An arginine on a loop of the target, an NAD(+) diphosphatase from an unclassified Marinobacterium, was touched by the N-terminus, CDR1 and CDR3 of the starting nanobody. All structures here were predicted, and effects on binding were computed from their interfaces rather than measured.

Target sequence: MKLLLAHGNRLLAFDPGRQMEFDRIGVASIVDSETEIERFTVLPGVSLIRLSVAPEDSKVVDLRAELQNSDAERFQMLSRAQQLLSWRVNHQFCGRCGTEKRFGSTEMVLICPSCTHHAYPRISPCIITLVEDGDRILLAHNARFDENRFSTLAGFVEAGESVEQAVAREIKEEAGVDIGEFRYFKSQAWPFPDSLMLAFFAQYQGGELQPDGVEITEARWFTRDELNSVTLPPKFSISRQLIDDWVNRSS

Starting nanobody: QVKLEESGGGLVQAGRSLRLSCAASEHWDDIDAMGWFRQAPGKERESVAVIDMDGGSTSYADSVKGRFTISRDNAKKTLYLQMNSLKPEDTAVYYCAAAFGPEQFYSSWGQGTQVTVSS

The two are predicted to dock like this:
Amino acid sequence: MKLLLAHGNRLLAFDPGRQMEFDRIGVASIVDSETEIERFTVLPGVSLIRLSVAPEDSKVVDLRAELQNSDAERFQMLSRAQQLLSWRVNHQFCGRCGTEKRFGSTEMVLICPSCTHHAYPRISPCIITLVEDGDRILLAHNARFDENRFSTLAGFVEAGESVEQAVAREIKEEAGVDIGEFRYFKSQAWPFPDSLMLAFFAQYQGGELQPDGVEITEARWFTRDELNSVTLPPKFSISRQLIDDWVNRSS
Amino acid sequence: QVKLEESGGGLVQAGRSLRLSCAASEHWDDIDAMGWFRQAPGKERESVAVIDMDGGSTSYADSVKGRFTISRDNAKKTLYLQMNSLKPEDTAVYYCAAAFGPEQFYSSWGQGTQVTVSS
């Protein structure tokens, strides 16, 4: 049994070694049992304990750094723990009647005891797309980026949209171009706080580059050689994984 | 562009204090997290302290625990790092950085300010 500790909306770690995972005896040695608010299962054999007071010598986890250095199993555990924690804290009270919700008995759901409204873990889908045209790809400069930094186009799926519609809309709105075929690449949980990143390749179909001028200040086509002239997303990011996959293809 | 500009670095004796500032010129309200990072000669850049802009939760590298404090002033659009009890191993170029948008990686960086701690 692995036990994770949290206070408020954040996971906790302890020195030395930024220890985050404990057994029952380890928890008893560092946590006053009167401070436990609740606990819930994150995964089989993994539970999260929410505390009313952060233990002495505990530290808030830098989750971006922890995830960047995690293998796939740890990435899943920490991402799920944080997304469930955020959901429990942010959806504590019923949005219809204001009553404090409780966990359901058989599934991961918060149920209002007064009006029976159900709240499941919130997952916000976000598309990320690399547009291809033969031996070139479309990258964009966000208004907020450092000079000379370019990335793929990204945006949240809006109410009533399919993923396909969101991909086409974002690319048209931000870069002014039309796309044809889409190909799913991969996805990634992203607990900041509740995203699901969905990555695609798309084929250019027409239109002239016309950045929106507000969010996107520049949109450009790049050949493989030209990519050395700009700052790309960090290696960990799913945007970089799209670019690197395309770069490594035999054309 | 989130234009980030660090100040407050310099030469200081071990055991003394410095306060770094990072002013953001635009897009402050779009920032989801900010942090201080440092790079010593011949080493990789490392995280020192991070603050979530929603709620103000902070986290710190083990090497600076209890000595450094990250904070922010939303009215001045400025991030701070108070560095107490400085040690020679704290010598580095210190950068501030901001994360935003759906990808949440640090995509805006300052040019850095040198901190040198002498014995």

That arginine, R144, lay in the target's 143–146 loop. Nanobody CDR3 also reached target R64 and a hydrophobic surface around W190 and P234, while CDR2 met target R10. Every substitution below was made in the nanobody, and each mutant was built from and compared with the current lead, initially the starting design.

## Mutant 1: P102F and Q104F

The CDR3 pair P102F and Q104F was predicted to be deleterious. F102 touched the same target residues as the proline, C126 and F156. Q104 had hydrogen-bonded to target R64 through both side chain and backbone; F104 lost these bonds and rested against target Q188, W190 and F236. Losing polar contacts may have mattered, though the two substitutions were not separated.

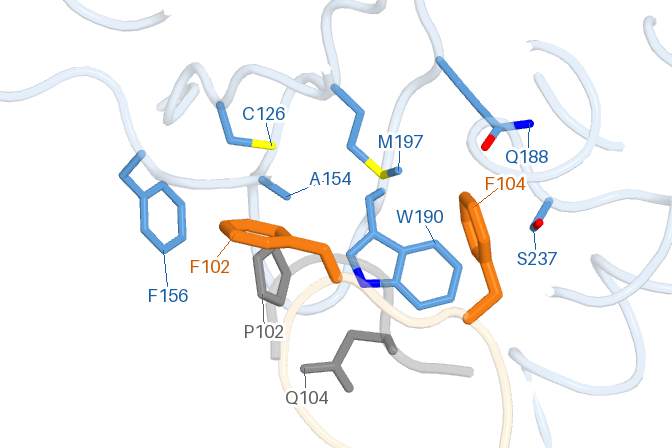
P102F and Q104F near target C126, F156, Q188 and W190, with old side chains in gray, new ones in orange and target residues in blue. Dashes in these pictures mark polar contacts in a single prediction; the discussion ignores those that don't recur across predictions.

## Mutant 2: V50I and Q104F

With V50I and Q104F, the nanobody was predicted to bind much more weakly. CDR2 position 50 only grazed target D62 with either side chain. F104 lay against target R64, W190 and F192, again without the glutamine's hydrogen bonds. Target R144 also lost its bonds to nanobody V2 and D30, which may have added to the cost.

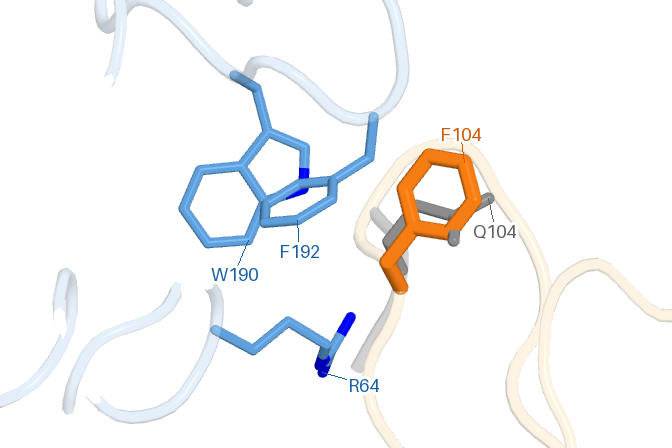
Q104F beside target R64, W190 and F192.

## Mutant 3: A99R and F100Y

A99R and F100Y, neighbors in CDR3, were predicted to be strongly deleterious. A99 had lightly touched target R64, and F100 had leaned on target R144 and F145. The mutant could not be placed reliably, so its contacts were unknown. Repulsion between the new arginine and R64 was one possible cause.

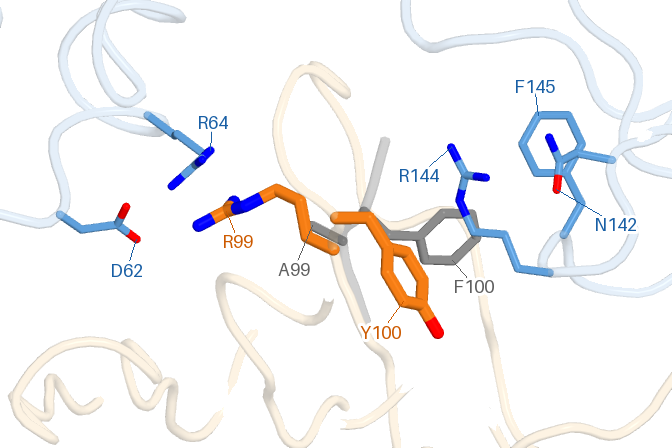
A99R and F100Y with target D62, R64, R144 and F145.

## Mutant 4: D52N and S107P

Combining D52N in CDR2 with S107P in CDR3 was predicted to weaken binding greatly. D52 had formed a salt bridge with target R10, and the S107 backbone had hydrogen-bonded to target D146 and R149. No dependable model emerged, but asparagine lacks the charge and proline lacks a backbone NH, so either could have removed an anchor.

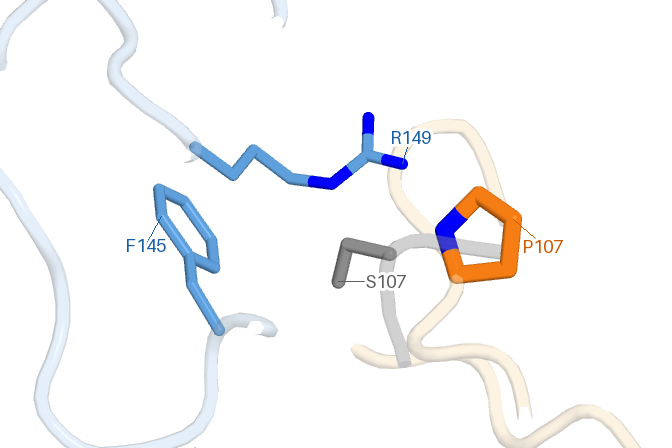
S107P near target F145 and R149, with the mutant overlaid on the lead's pose.

## Mutant 5: A33K and P102T

The A33K and P102T mutant was predicted to bind far more weakly. A33 in CDR1 had just reached target R64, while P102 had nestled against target C126 and F156. The new binding geometry was uncertain. Lysine may have been repelled by R64, or CDR3 may have needed the proline's rigidity.

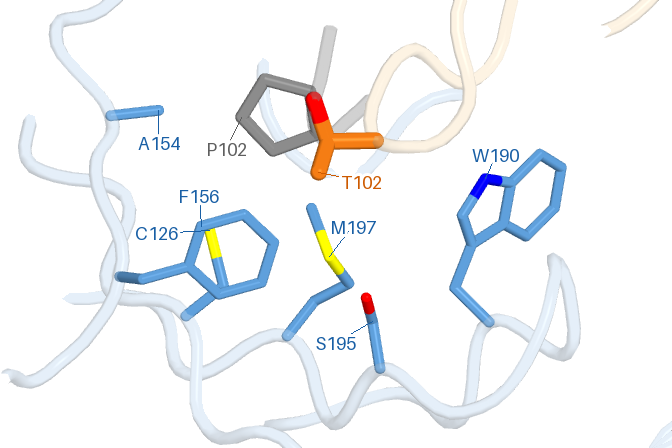
P102T among target C126, A154, F156 and W190.

## Mutant 6: D30N and Y106H

D30N in CDR1 with Y106H in CDR3 was predicted to be highly deleterious, and the nanobody docked differently. D30 had made a salt bridge with target R144, whereas neutral N30 sat against target F192 and P193. Y106 had rested on target R64; H106 merely brushed target E215. Either loss could have prompted the shift.

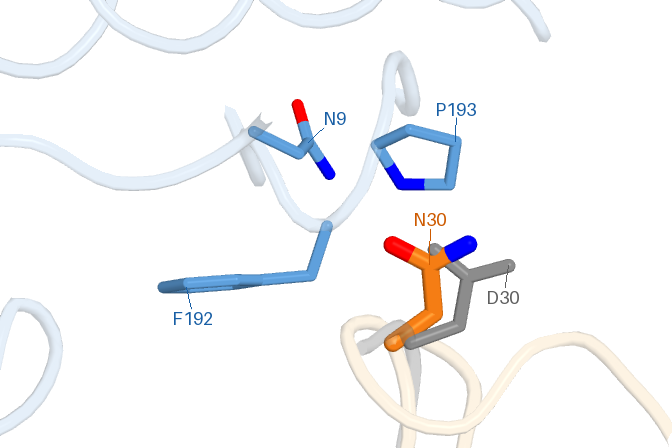
D30N near target F192 and P193, with the lead overlaid on the mutant's pose.

## Mutant 7: T58P and A99K

Much weaker binding was predicted for T58P with A99K. T58 in CDR2 and A99 had made only glancing contacts, with target V60 and R64 respectively, and the mutant had no trustworthy placement. As in mutants 3 and 5, a positive charge near R64 was a suspect, although proline might also have distorted CDR2.

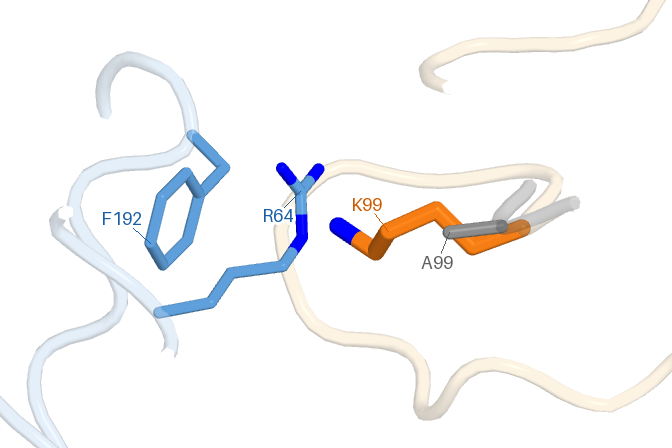
A99K beside target R64 and F192, with the mutant overlaid on the lead's pose.

## Mutant 8: S59K and F105R

S59K in CDR2 and F105R in CDR3 were together predicted to be deleterious. F105 had lain against target P233, P234 and S237. In a changed orientation, R105 formed salt bridges with target E170, E173, E174, D212 and E215, while position 59 moved from target V60 to F145 and D146. Pairing with this acidic cluster apparently did not make up for leaving the original arrangement.

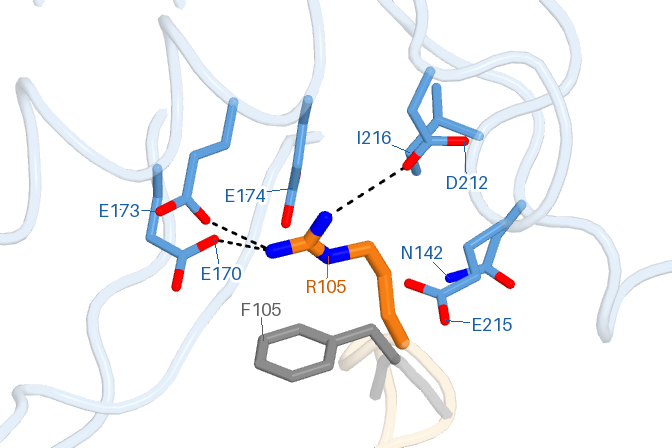
F105R among target E170, E173, E174, D212 and E215, with the lead overlaid on the mutant's pose.

## Mutant 9: H27Y and S108V

With H27Y in CDR1 and S108V in CDR3, the nanobody was predicted to bind more tightly. H27 had touched target R144, and the larger tyrosine covered A143 as well. Position 108 exchanged a hydrogen bond to the R144 backbone for packing against target D146, while nanobody S107 picked up a bond to that backbone. Fuller coverage of the loop may explain the gain. Both substitutions were carried forward in the current lead.

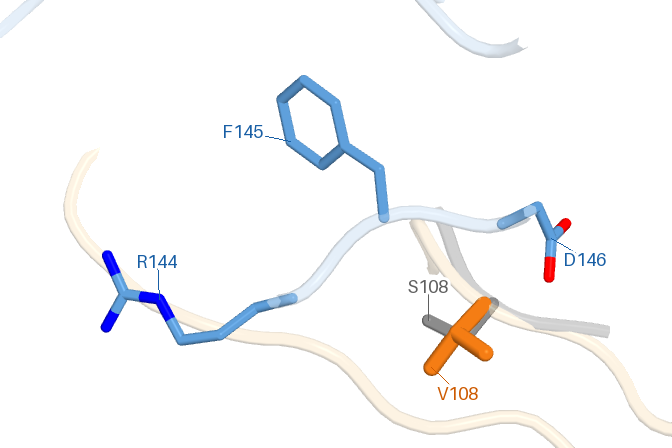
S108V alongside target R144, F145 and D146.

## Mutant 10: D52G and F100Q

D52G with F100Q was predicted to be severely deleterious. In the current lead, D52 formed salt bridges with both target R10 and R64, and F100 lay against target R144. The mutant's contacts could not be assigned, but removing a carboxylate and an aromatic ring plausibly deprived these arginines of good partners.

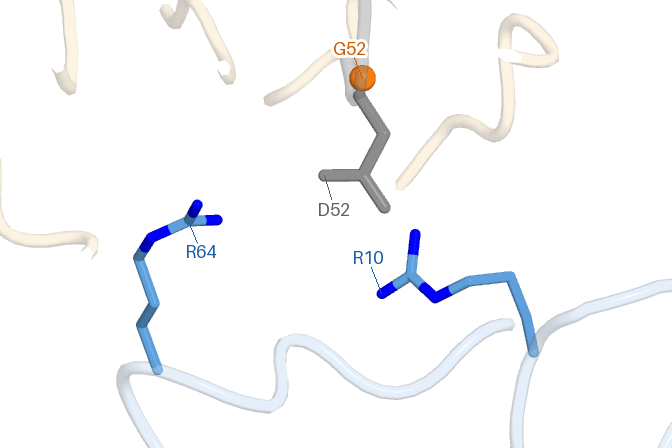
D52G near target R10 and R64, with the mutant overlaid on the lead's pose.

## Mutant 11: F100W and F105L

F100W with F105L was predicted to be roughly neutral. W100 stayed against target R144 and hydrogen-bonded to its backbone, while nanobody S107 lost its own bond there. L105 kept the phenylalanine's contacts with target P234 and F236 and added S237, but nanobody D52 lost its bridge to target R64. Gains and losses may have cancelled, and neither substitution was kept.

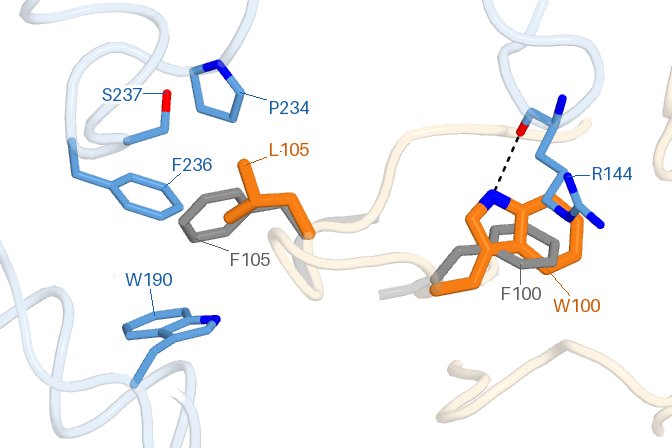
F100W and F105L with target R144, P234, F236 and S237.

## Mutant 12: F100L and Q104Y

The F100L and Q104Y mutant was predicted to bind more weakly. Leucine still touched target R144, though without a ring to offer it. Y104 retained contact with target W190 and F192 and the backbone bond to target R64, but lost the side-chain bond. R64 also lost its salt bridge with nanobody D52, so poorer polar pairing may have contributed.

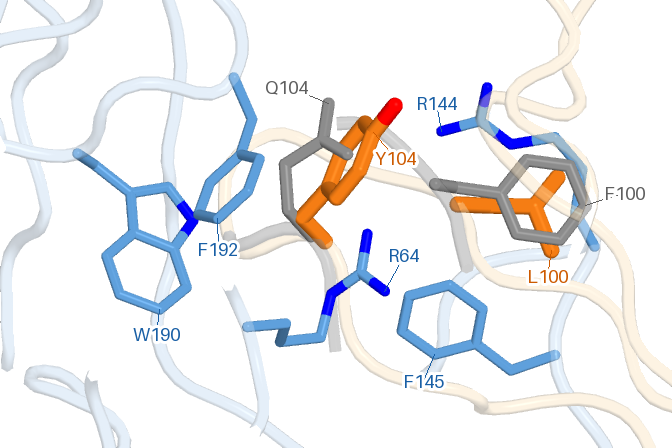
F100L and Q104Y with target R64, R144, W190 and F192.

## Mutant 13: F100W and F105Y

F100W with F105Y was predicted to be beneficial. W100 lay against target R144, as phenylalanine had. Y105 kept contact with target P234, left F236 and gained R149, P233 and S237. This mutant differed from mutant 11 only at position 105, so tyrosine outperformed leucine there, perhaps because a ring with a polar tip suits prolines bordered by polar residues. Whether W100 helped was unresolved. Both substitutions joined the current lead.

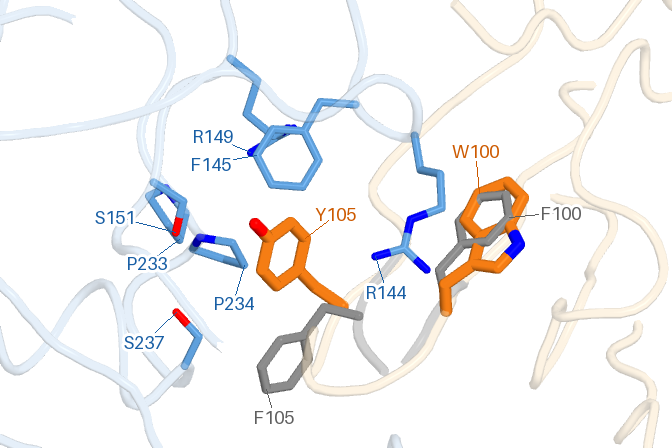
F100W and F105Y with target R144, R149, P233, P234 and S237.

## Mutant 14: S107R and V108F

S107R and V108F were together predicted to weaken binding sharply. S107 had hydrogen-bonded to the backbone of target R144 and D146, and V108 had fitted against target F145 and D146. No reliable complex was obtained. The larger side chains may have crowded the loop, with R107 also facing positive charge from target R144 and R149.

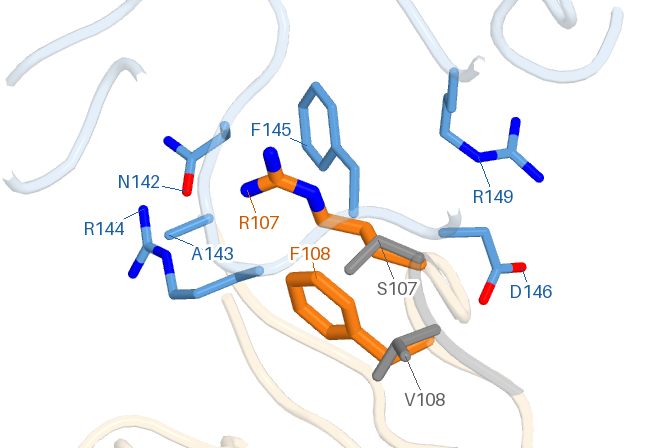
S107R and V108F near target R144, F145, D146 and R149, with the mutant overlaid on the lead's pose.

## Mutant 15: D32G and S107R

D32G with S107R was predicted to be strongly deleterious, and the nanobody shifted on the target. D32 in CDR1 had skimmed target R64 and F192; glycine skimmed only R64. R107 still touched target F145 but lost the serine's hydrogen bonds to the loop. This again cast suspicion on S107R, though glycine could also have loosened CDR1.

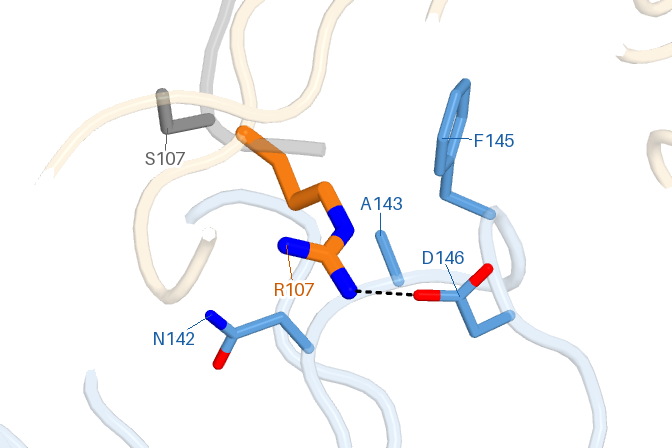
S107R near target A143, F145 and D146, with the lead overlaid on the mutant's pose.

## Final design and target preferences

The best design was mutant 13, carrying H27Y, F100W, F105Y and S108V. It was predicted to bind more tightly than the starting nanobody, with moderate confidence in the modelled interface.

Final sequence: QVKLEESGGGLVQAGRSLRLSCAASEYWDDIDAMGWFRQAPGKERESVAVIDMDGGSTSYADSVKGRFTISRDNAKKTLYLQMNSLKPEDTAVYYCAAAWGPEQYYSVWGQGTQVTVSS

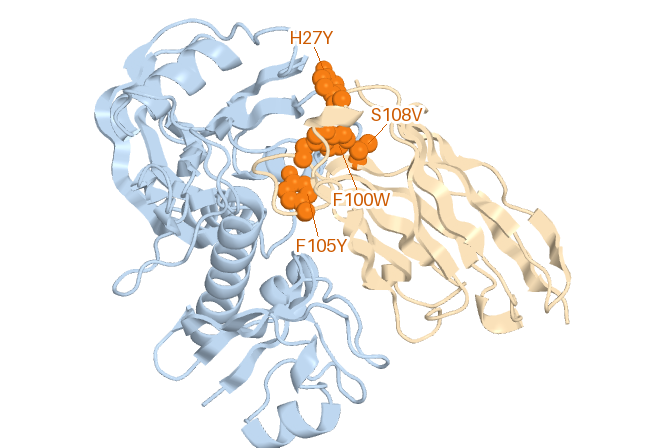
The final complex, with the target in pale blue, the nanobody in pale orange and the side chains changed from the start as orange spheres.

Because substitutions came in pairs, most preferences at single positions were inferences. The predictions favored a nanobody that enclosed the target's 143–146 loop, with aromatic residues at 27 and 100 against R144, a small hydrogen-bonding serine at 107 and a compact valine at 108. They also favored tyrosine at 105 over target P233 and P234, aspartate at 52 paired with target R10 and R64, and proline at 102 beside target C126. Glutamine suited position 104, where its final hydrogen bonds went to target Q188 and the I238 backbone.

The predictions argued against aromatic residues at nanobody position 104, proline or arginine at 107, loss of the negative charge at 52, and positive side chains at 33, 99 or 105, all facing a site already rich in arginine.